# Nanobody substitutions at the interface with a HicA family toxin

The starting design is a nanobody (VHH) with no reliably defined position on its target, a HicA family toxin from a type II toxin-antitoxin system. All structures and binding effects described here are computer predictions, not laboratory measurements.

Target sequence: MPKLPRANALKHIAAFNRAGLVENHIEGSHHILVKSGSQIHLSIPVHSGKDLGIGLLRRLIEKAGMTHEEYCMYFSKKR

Starting design: QLQLVESGGGLVQPGGSLRLSCAASGFTFSSYDMAWVRQPHGKGLEYIATIFLDDGSTWYSDSVKGRFTISRDNAKNTLYLQMNSLKPEDTAMYYCARLRMGASRISVDYKGQGTQVTVSS

This is the structural model for those sequences.
Amino acid sequence: MPKLPRANALKHIAAFNRAGLVENHIEGSHHILVKSGSQIHLSIPVHSGKDLGIGLLRRLIEKAGMTHEEYCMYFSKKR
Amino acid sequence: QLQLVESGGGLVQPGGSLRLSCAASGFTFSSYDMAWVRQPHGKGLEYIATIFLDDGSTWYSDSVKGRFTISRDNAKNTLYLQMNSLKPEDTAMYYCARLRMGASRISVDYKGQGTQVTVSS
């Protein structure tokens, strides 16, 4: 399995956006992302100065229906 | 009609280099993300490098990062893989792959017949 990138939540949210998940709304510190035509909802905590935990990231990727390789490819895309 | 034809494989010593080419036809090459995937004998397919059309960025697997370089020439409808510092564990069939465009999942849409790379003393 490829190593998952360590980065803040906003960079990870951008990668999920490239994979077709868009922000539905924000609840407290959590950004809620959804995918059109599915029931997928991701709840991503955003805390300034802190990287998103790798364990949580793994769960979010799997909930979004992606492999780790797929996610790393989206993370590497600039748009 | 759609074709991806790989070439440039062969037998090479550890530490050596090879350059793979993939000639594409039957589709608008410049409109697709492309990848090299490989299959060691008796094992599954492994993505090793991708080149993304939309942002011009590349991705490499940890096993090849720093040693392999993917590139494309849209005018020649050709994808390349420069492989340096080759190791015995790089021995595999190498496939040129067209990636499915869209927002769904990253997946191979079409793959060629492959070219064998063997790294051995």
């Amino acid at each position: 399995m490829p190593k998952l990138p360590r980065a803040n939540a906003l960079k990870h949210i951008a990668a999920f956006n490239r994979a077709g998940l868009v922000e539905n709304h924000i609840e407290g510190s959590h950004h809620i992302l959804v995918k059109s035509g599915s029931q997928i909802h991701l709840s991503i905590p955003v805390h300034s100065g802190k990287d998103l935990g790798i364990g949580l990231l793994r769960r979010l990727i799997e909930k979004a229906g992606m492999t780790h390789e797929e996610y790393c490819m989206y993370f590497s895309k600039k748009r | 009609q759609l074709q991806l034809v790989e070439s440039g494989g062969g037998l090479v010593q550890p530490g050596g280099s090879l350059r793979l080419s993939c000639a594409a036809s039957g589709f608008t090459f410049s409109s697709y993300d492309m990848a090299w995937v490989r299959q060691p004998h008796g094992k599954g397919l492994e993505y090793i490098a991708t080149i993304f059309l939309d942002d011009g960025s590349t991705w490499y697997s940890d096993s090849v990062k720093g040693r392999f370089t993917i590139s494309r020439d849209n005018a020649k409808n050709t994808l390349y893989l420069q492989m340096n510092s080759l190791k015995p564990e790089d021995t595999a069939m190498y496939y040129c792959a067209r990636l499915r465009m869209g927002a769904s999942r990253i997946s191979v849409d079409y793959k060629g017949q492959g070219t064998q790379v063997t790294v051995s003393s």

Residues are numbered sequentially along each chain, not by an antibody scheme. Every substitution is in the binder, and each mutant is made from and compared with the template, the best design up to that point.

## CDR2 and its surroundings

The first mutant combines F52→M and D55→S in the CDR2 loop with W59→P in the following strand, and is predicted to be damaging. Neither it nor the template can be placed reliably, so contacts cannot explain the difference.

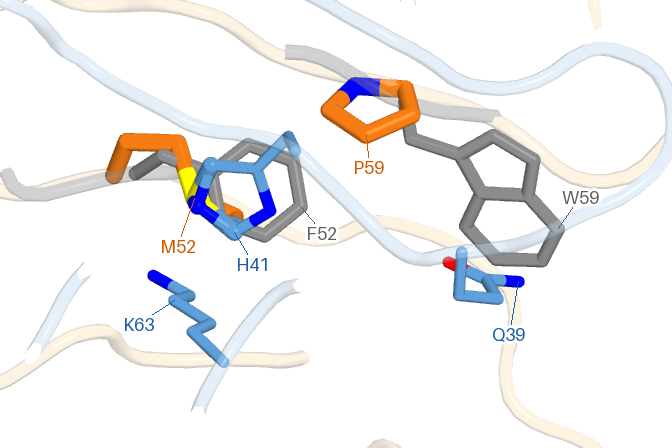
W59→P and F52→M with target Q39, H41 and K63; old side chains are gray, new ones orange and target residues blue. Only one of the repeated predictions is pictured each time, with dashes for its possible hydrogen bonds; the text follows the consensus of the predictions, so the two can differ.

D55→E alone is predicted to be advantageous. The binder now has a defined position, in which E55 forms a salt bridge with target R79. In this background, the extra methylene of glutamate may help the carboxylate reach the arginine. This mutant becomes the template.

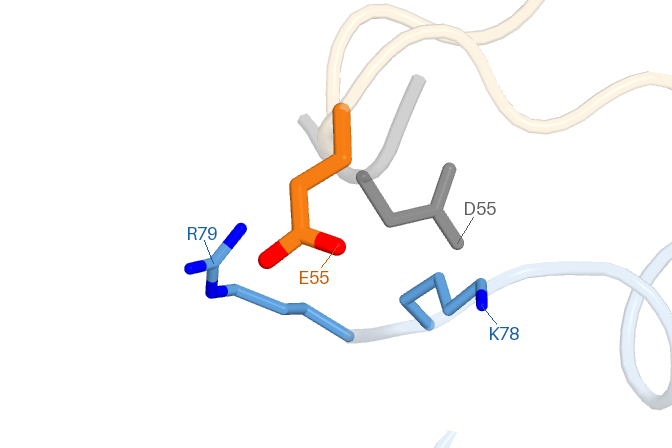
D55→E beside target K78 and R79.

At the end of CDR1, D33→L is predicted to be severely damaging. The template's D33 forms a salt bridge with target K77, whereas the mutant has no dependable binding mode. Leucine probably suits this site poorly because it offers only hydrocarbon to a charged lysine tip.

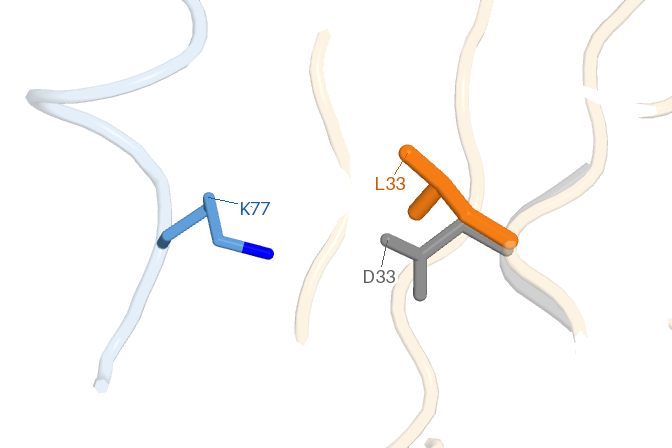
D33→L beside target K77.

## The face formed by CDR2 and CDR3

For F52→E and E55→Y in CDR2 with R105→N in CDR3, the prediction is heavy damage. In the template, F52 rests against target M73 and K77, E55 pairs with target R79, and R105 lies along target E70 in a salt bridge. The mutant, whose placement is uncertain, puts a charge at a packing site and removes the binder's charge from both pairs. Any of these changes could be responsible.

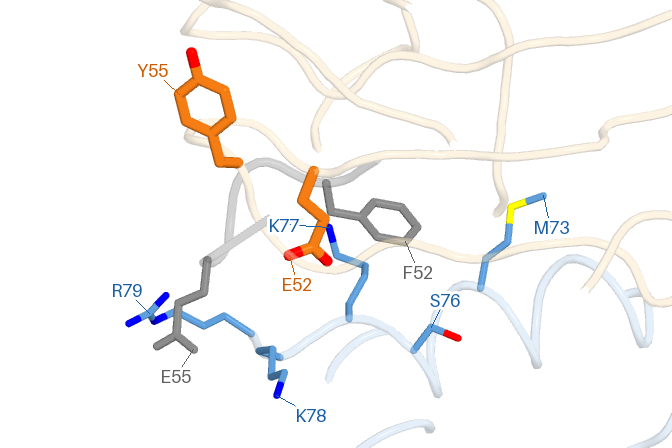
F52→E and E55→Y near target M73, K77 and R79.

A103→G in CDR3 is predicted to be tolerated, with essentially no change. A103 only grazes target Y74, and the glycine makes no persistent contact, suggesting that the methyl group contributes little. The template keeps A103.

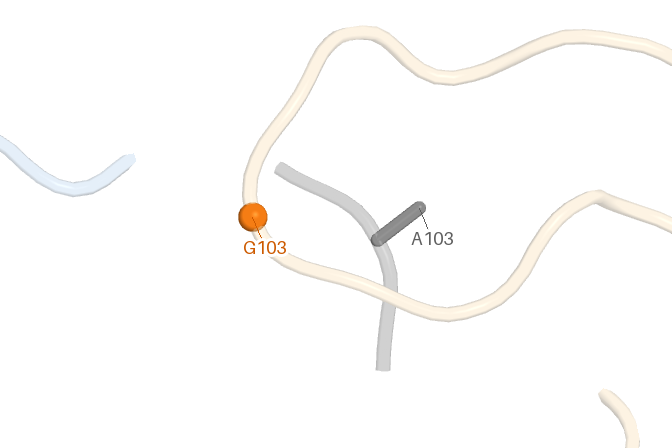
A103→G, with no target residue close enough to be drawn.

Combining F52→R, T58→Q and A103→L is predicted to be strongly damaging, and leaves the complex poorly defined. Binder T58, at the end of CDR2, merely brushes target S76, as A103 does target Y74. Replacing the ring that meets target M73 and K77 with a positive charge could repel the lysine, although the larger side chains at 58 and 103 might also crowd the interface.

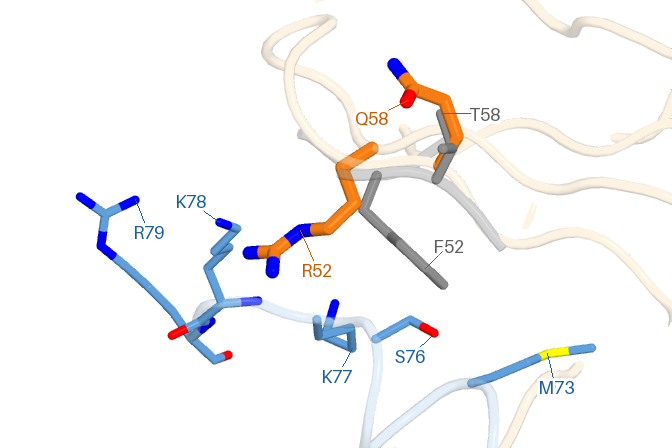
F52→R and T58→Q near target M73, S76 and K77.

The mutant carrying D54→W, W59→K and I106→L is predicted to suffer severe damage. In CDR2, the template's D54 lies against target K77, K78 and R79 and hydrogen-bonds to the backbone of the latter two. Binder W59 covers target E69, C72, M73 and S76, while I106 in CDR3 meets target M73 and Y74. No clear binding mode remains, plausibly because both the polar contacts with the target's tail and the packing along its helix are disturbed.

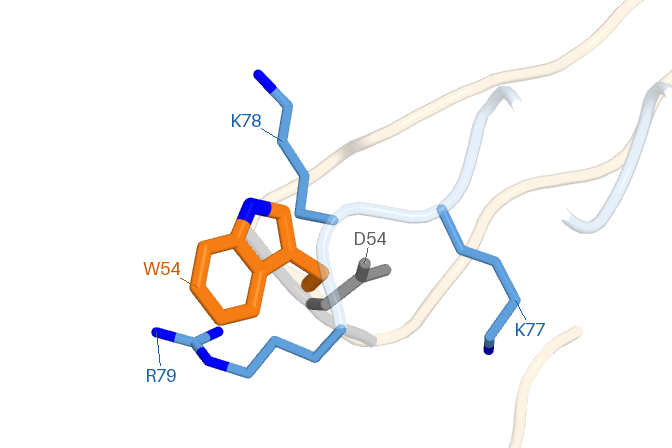
D54→W beside target K77, K78 and R79.

Together, D33→E, D54→W and W59→M are predicted to be highly damaging, and the binder's position becomes uncertain. Glutamate keeps the charge that pairs with target K77 but extends its reach. Tryptophan at 54 replaces a small hydrogen-bond acceptor beside the target's tail, and methionine at 59 lacks the broad ring that covers the helix. D54→W is shared with the preceding mutant, but neither isolates its effect.

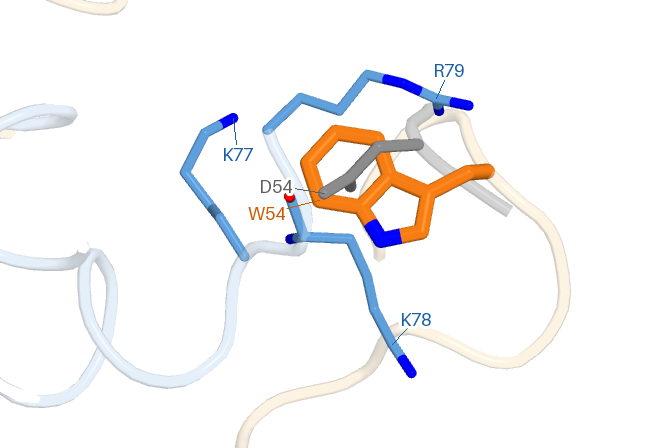
D54→W with target residues K77 to R79.

A large damaging effect is predicted for E55→W, S57→Y and R105→T. The salt bridges to target R79 and E70 lose their binder partners, and the small S57, which sits against target K78, becomes a bulky aromatic. Lost charge pairing and crowding in CDR2 are both plausible causes, but the modelled complex is too uncertain to distinguish them.

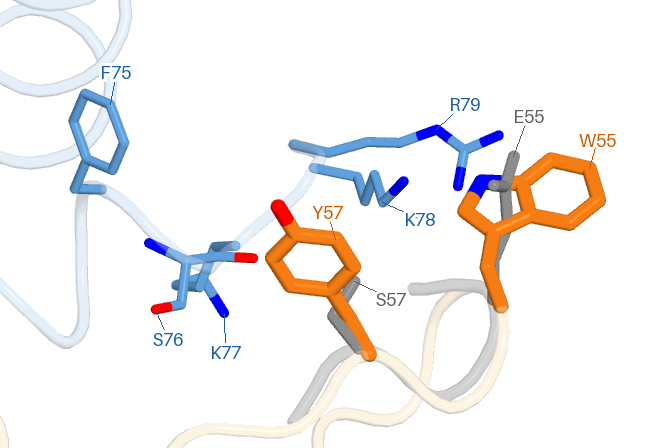
S57→Y and E55→W near target residues F75 to R79.

S30→D in CDR1, together with E55→D and I106→P, is predicted to be very damaging and gives no settled arrangement. S30 has no lasting target contact in the template, whereas E55 pairs with target R79 and I106 lies against target M73 and Y74. Proline could distort CDR3, since it restricts the backbone and lacks an amide hydrogen, but its effect is not separated from the others.

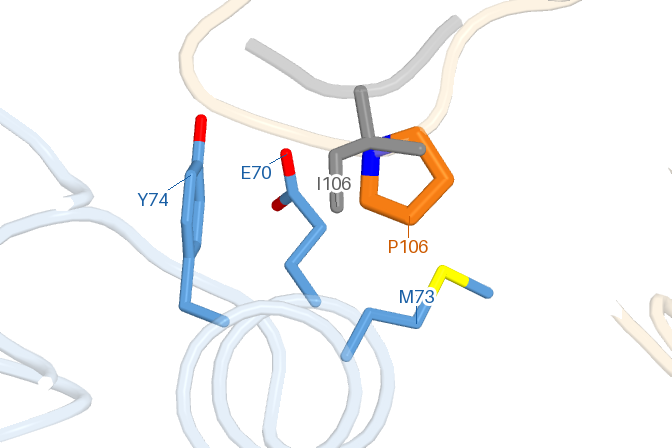
I106→P beside target E70, M73 and Y74.

Pairing F52→I with W59→F is predicted to do major damage. The original rings both meet target M73 and between them span the surface from target E69 to K77. Both replacements are hydrophobic, yet the mutant cannot be positioned reliably, which suggests that size and shape matter at one or both sites.

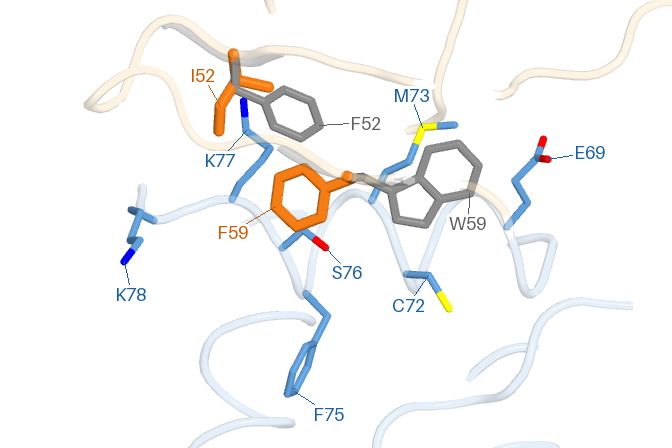
W59→F and F52→I near target E69, C72, M73, S76 and K77.

## The loop turns and adjacent side chains

E55→D combined with A103→G and S104→G is predicted to be strongly advantageous. Where A103 only skims target Y74, G103 makes a backbone hydrogen bond to target K35. G104 retains the backbone bond that S104 makes to target Y74 and adds one to the backbone of target A19. Binder F52 gains packing against target S76, and binder M101 against target Y74 and K77. Meanwhile, D55 has no persistent contact, so the salt bridge to target R79 disappears, as does that between binder D33 and target K77.

Adjacent glycines may let CDR3 adopt a closer-fitting shape that outweighs these losses. A103→G alone makes little difference, so the gain appears to need at least one of its companions. All three substitutions enter the template.

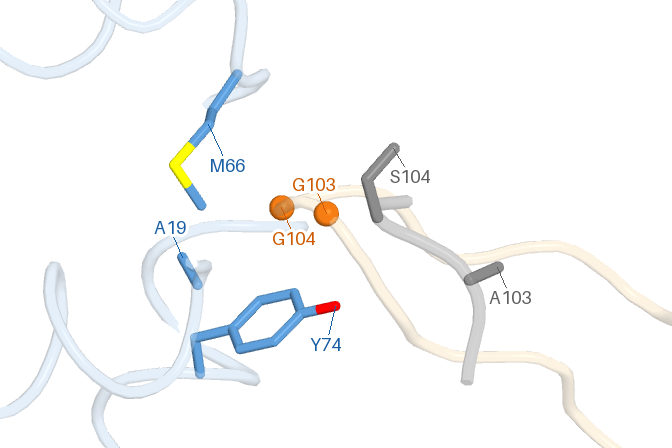
S104→G and A103→G near target A19, M66 and Y74.

On its own, F52→Q is predicted to be severely damaging. The phenyl ring contacts target M73, S76 and K77, and with glutamine the binder has no well-defined position. A flexible polar amide is probably a poor replacement for a flat nonpolar surface against methionine and the aliphatic part of lysine.

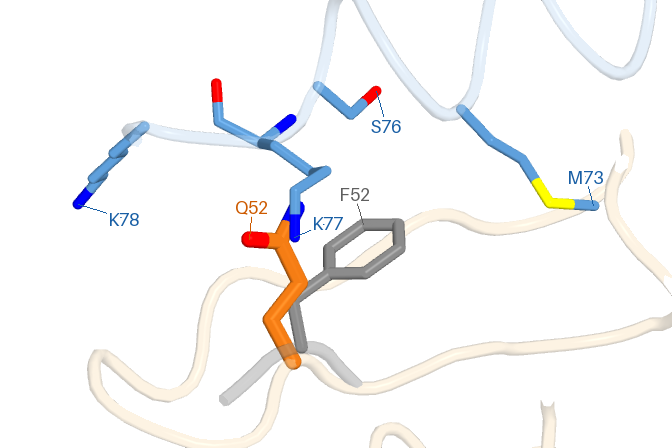
F52→Q beside target M73, S76, K77 and K78.

With S57→G in CDR2 and G102→S in CDR3, the predicted effect is advantageous. The template's S57 hydrogen-bonds to the backbone of target S76 and rests against target K78, whereas G57 has only marginal contact with that lysine. Binder D54 loses its bond to the K78 backbone, but binder G56 gains a backbone-to-backbone bond there, and D33 recovers its salt bridge with target K77.

Position 102 bonds to target Y74 through its backbone both before and after. The contacts suggest that CDR2 resettles along the target's tail, although either substitution could contribute. Both are carried forward.

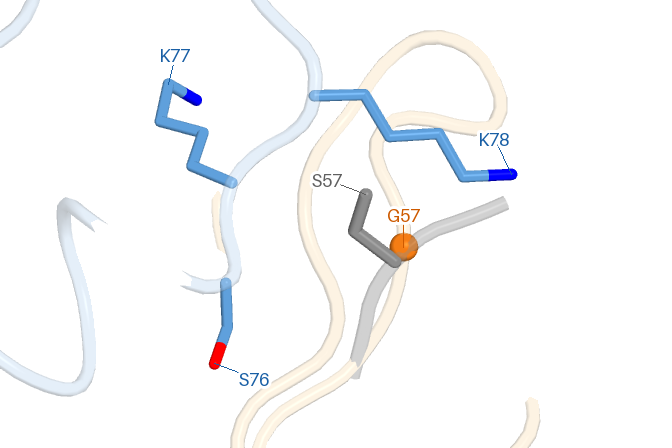
S57→G beside target S76, K77 and K78.

D33→F with G104→S is predicted to be highly damaging, leaving no dependable binding mode. Phenylalanine cannot form the salt bridge to target K77, and serine may disfavor the turn through which G104 bonds to target A19 and Y74. Earlier templates have a defined position with S104, and D33→L alone does not, so suspicion falls more on position 33.

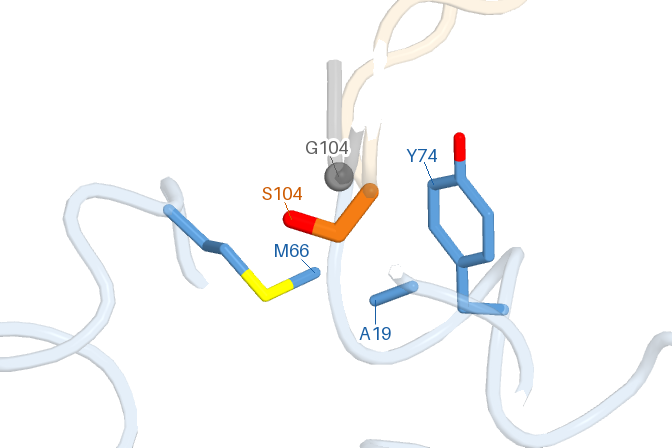
G104→S near target A19, M66 and Y74.

For G56→Y, W59→M and G103→V, the prediction is severe damage and an uncertain placement. The two glycines bond through their backbones to target K78 and K35, respectively, and larger residues may not fit those conformations. Methionine also gives up the indole that covers target E69, C72, M73 and S76. The individual effects remain unresolved, and the template is unchanged.

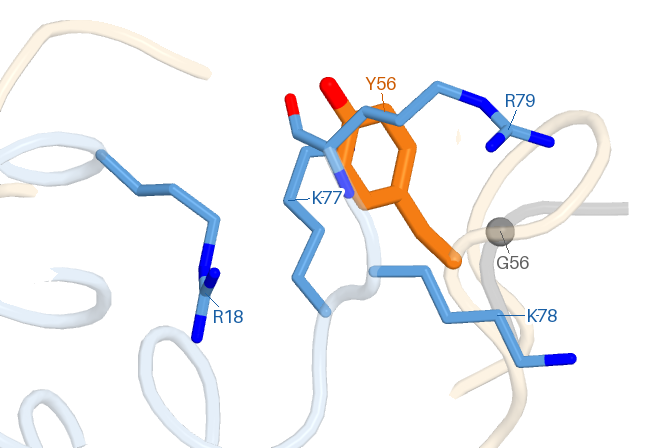
G56→Y near target R18, K77, K78 and R79.

## The whole interface

The best design carries S57→G, G102→S, A103→G and S104→G, with position 55 back at its original aspartate. It has a confidently modelled interface and is predicted to be a large improvement on the start.

Best design: QLQLVESGGGLVQPGGSLRLSCAASGFTFSSYDMAWVRQPHGKGLEYIATIFLDDGGTWYSDSVKGRFTISRDNAKNTLYLQMNSLKPEDTAMYYCARLRMSGGRISVDYKGQGTQVTVSS

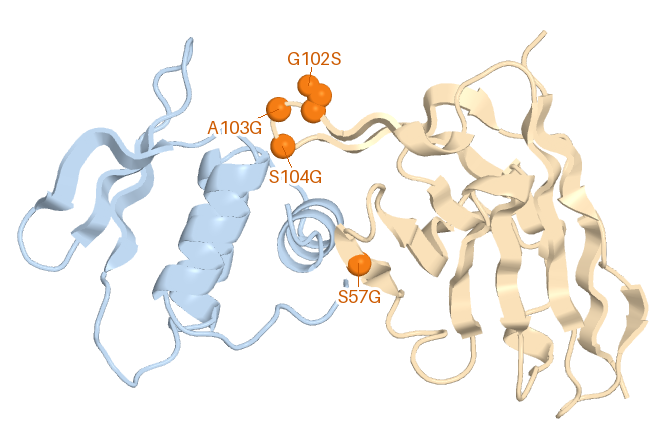
The whole complex, with the target pale blue, the binder pale orange and side chains that differ from the start as orange spheres.

The predictions favor a binder that covers the target helix around M73 and Y74 with aromatic and other nonpolar side chains, here Y47, F52, W59, M101 and I106. The evidence is most direct for phenylalanine at 52. W59 and I106 are changed only in combinations, and the roles of Y47 and M101 rest on modelled contacts alone. Around this patch, the favored design pairs aspartate at 33 with target K77 and arginine at 105 with target E70, while binder D62 bonds to the backbone of target K3. A salt bridge from position 55 helps in one background but appears dispensable.

In the loops, the predictions favor small residues that bring the binder's backbone within hydrogen-bonding distance: glycines at 56 and 57 beside target K78, and at 103 and 104 near target K35, A19 and Y74. They disfavor hydrophobic residues at 33 and polar or charged residues at 52. On the weaker evidence of combined substitutions, they also argue against bulky aromatics at 54 to 57, replacing W59, removing the charge at 105 and placing proline at 106.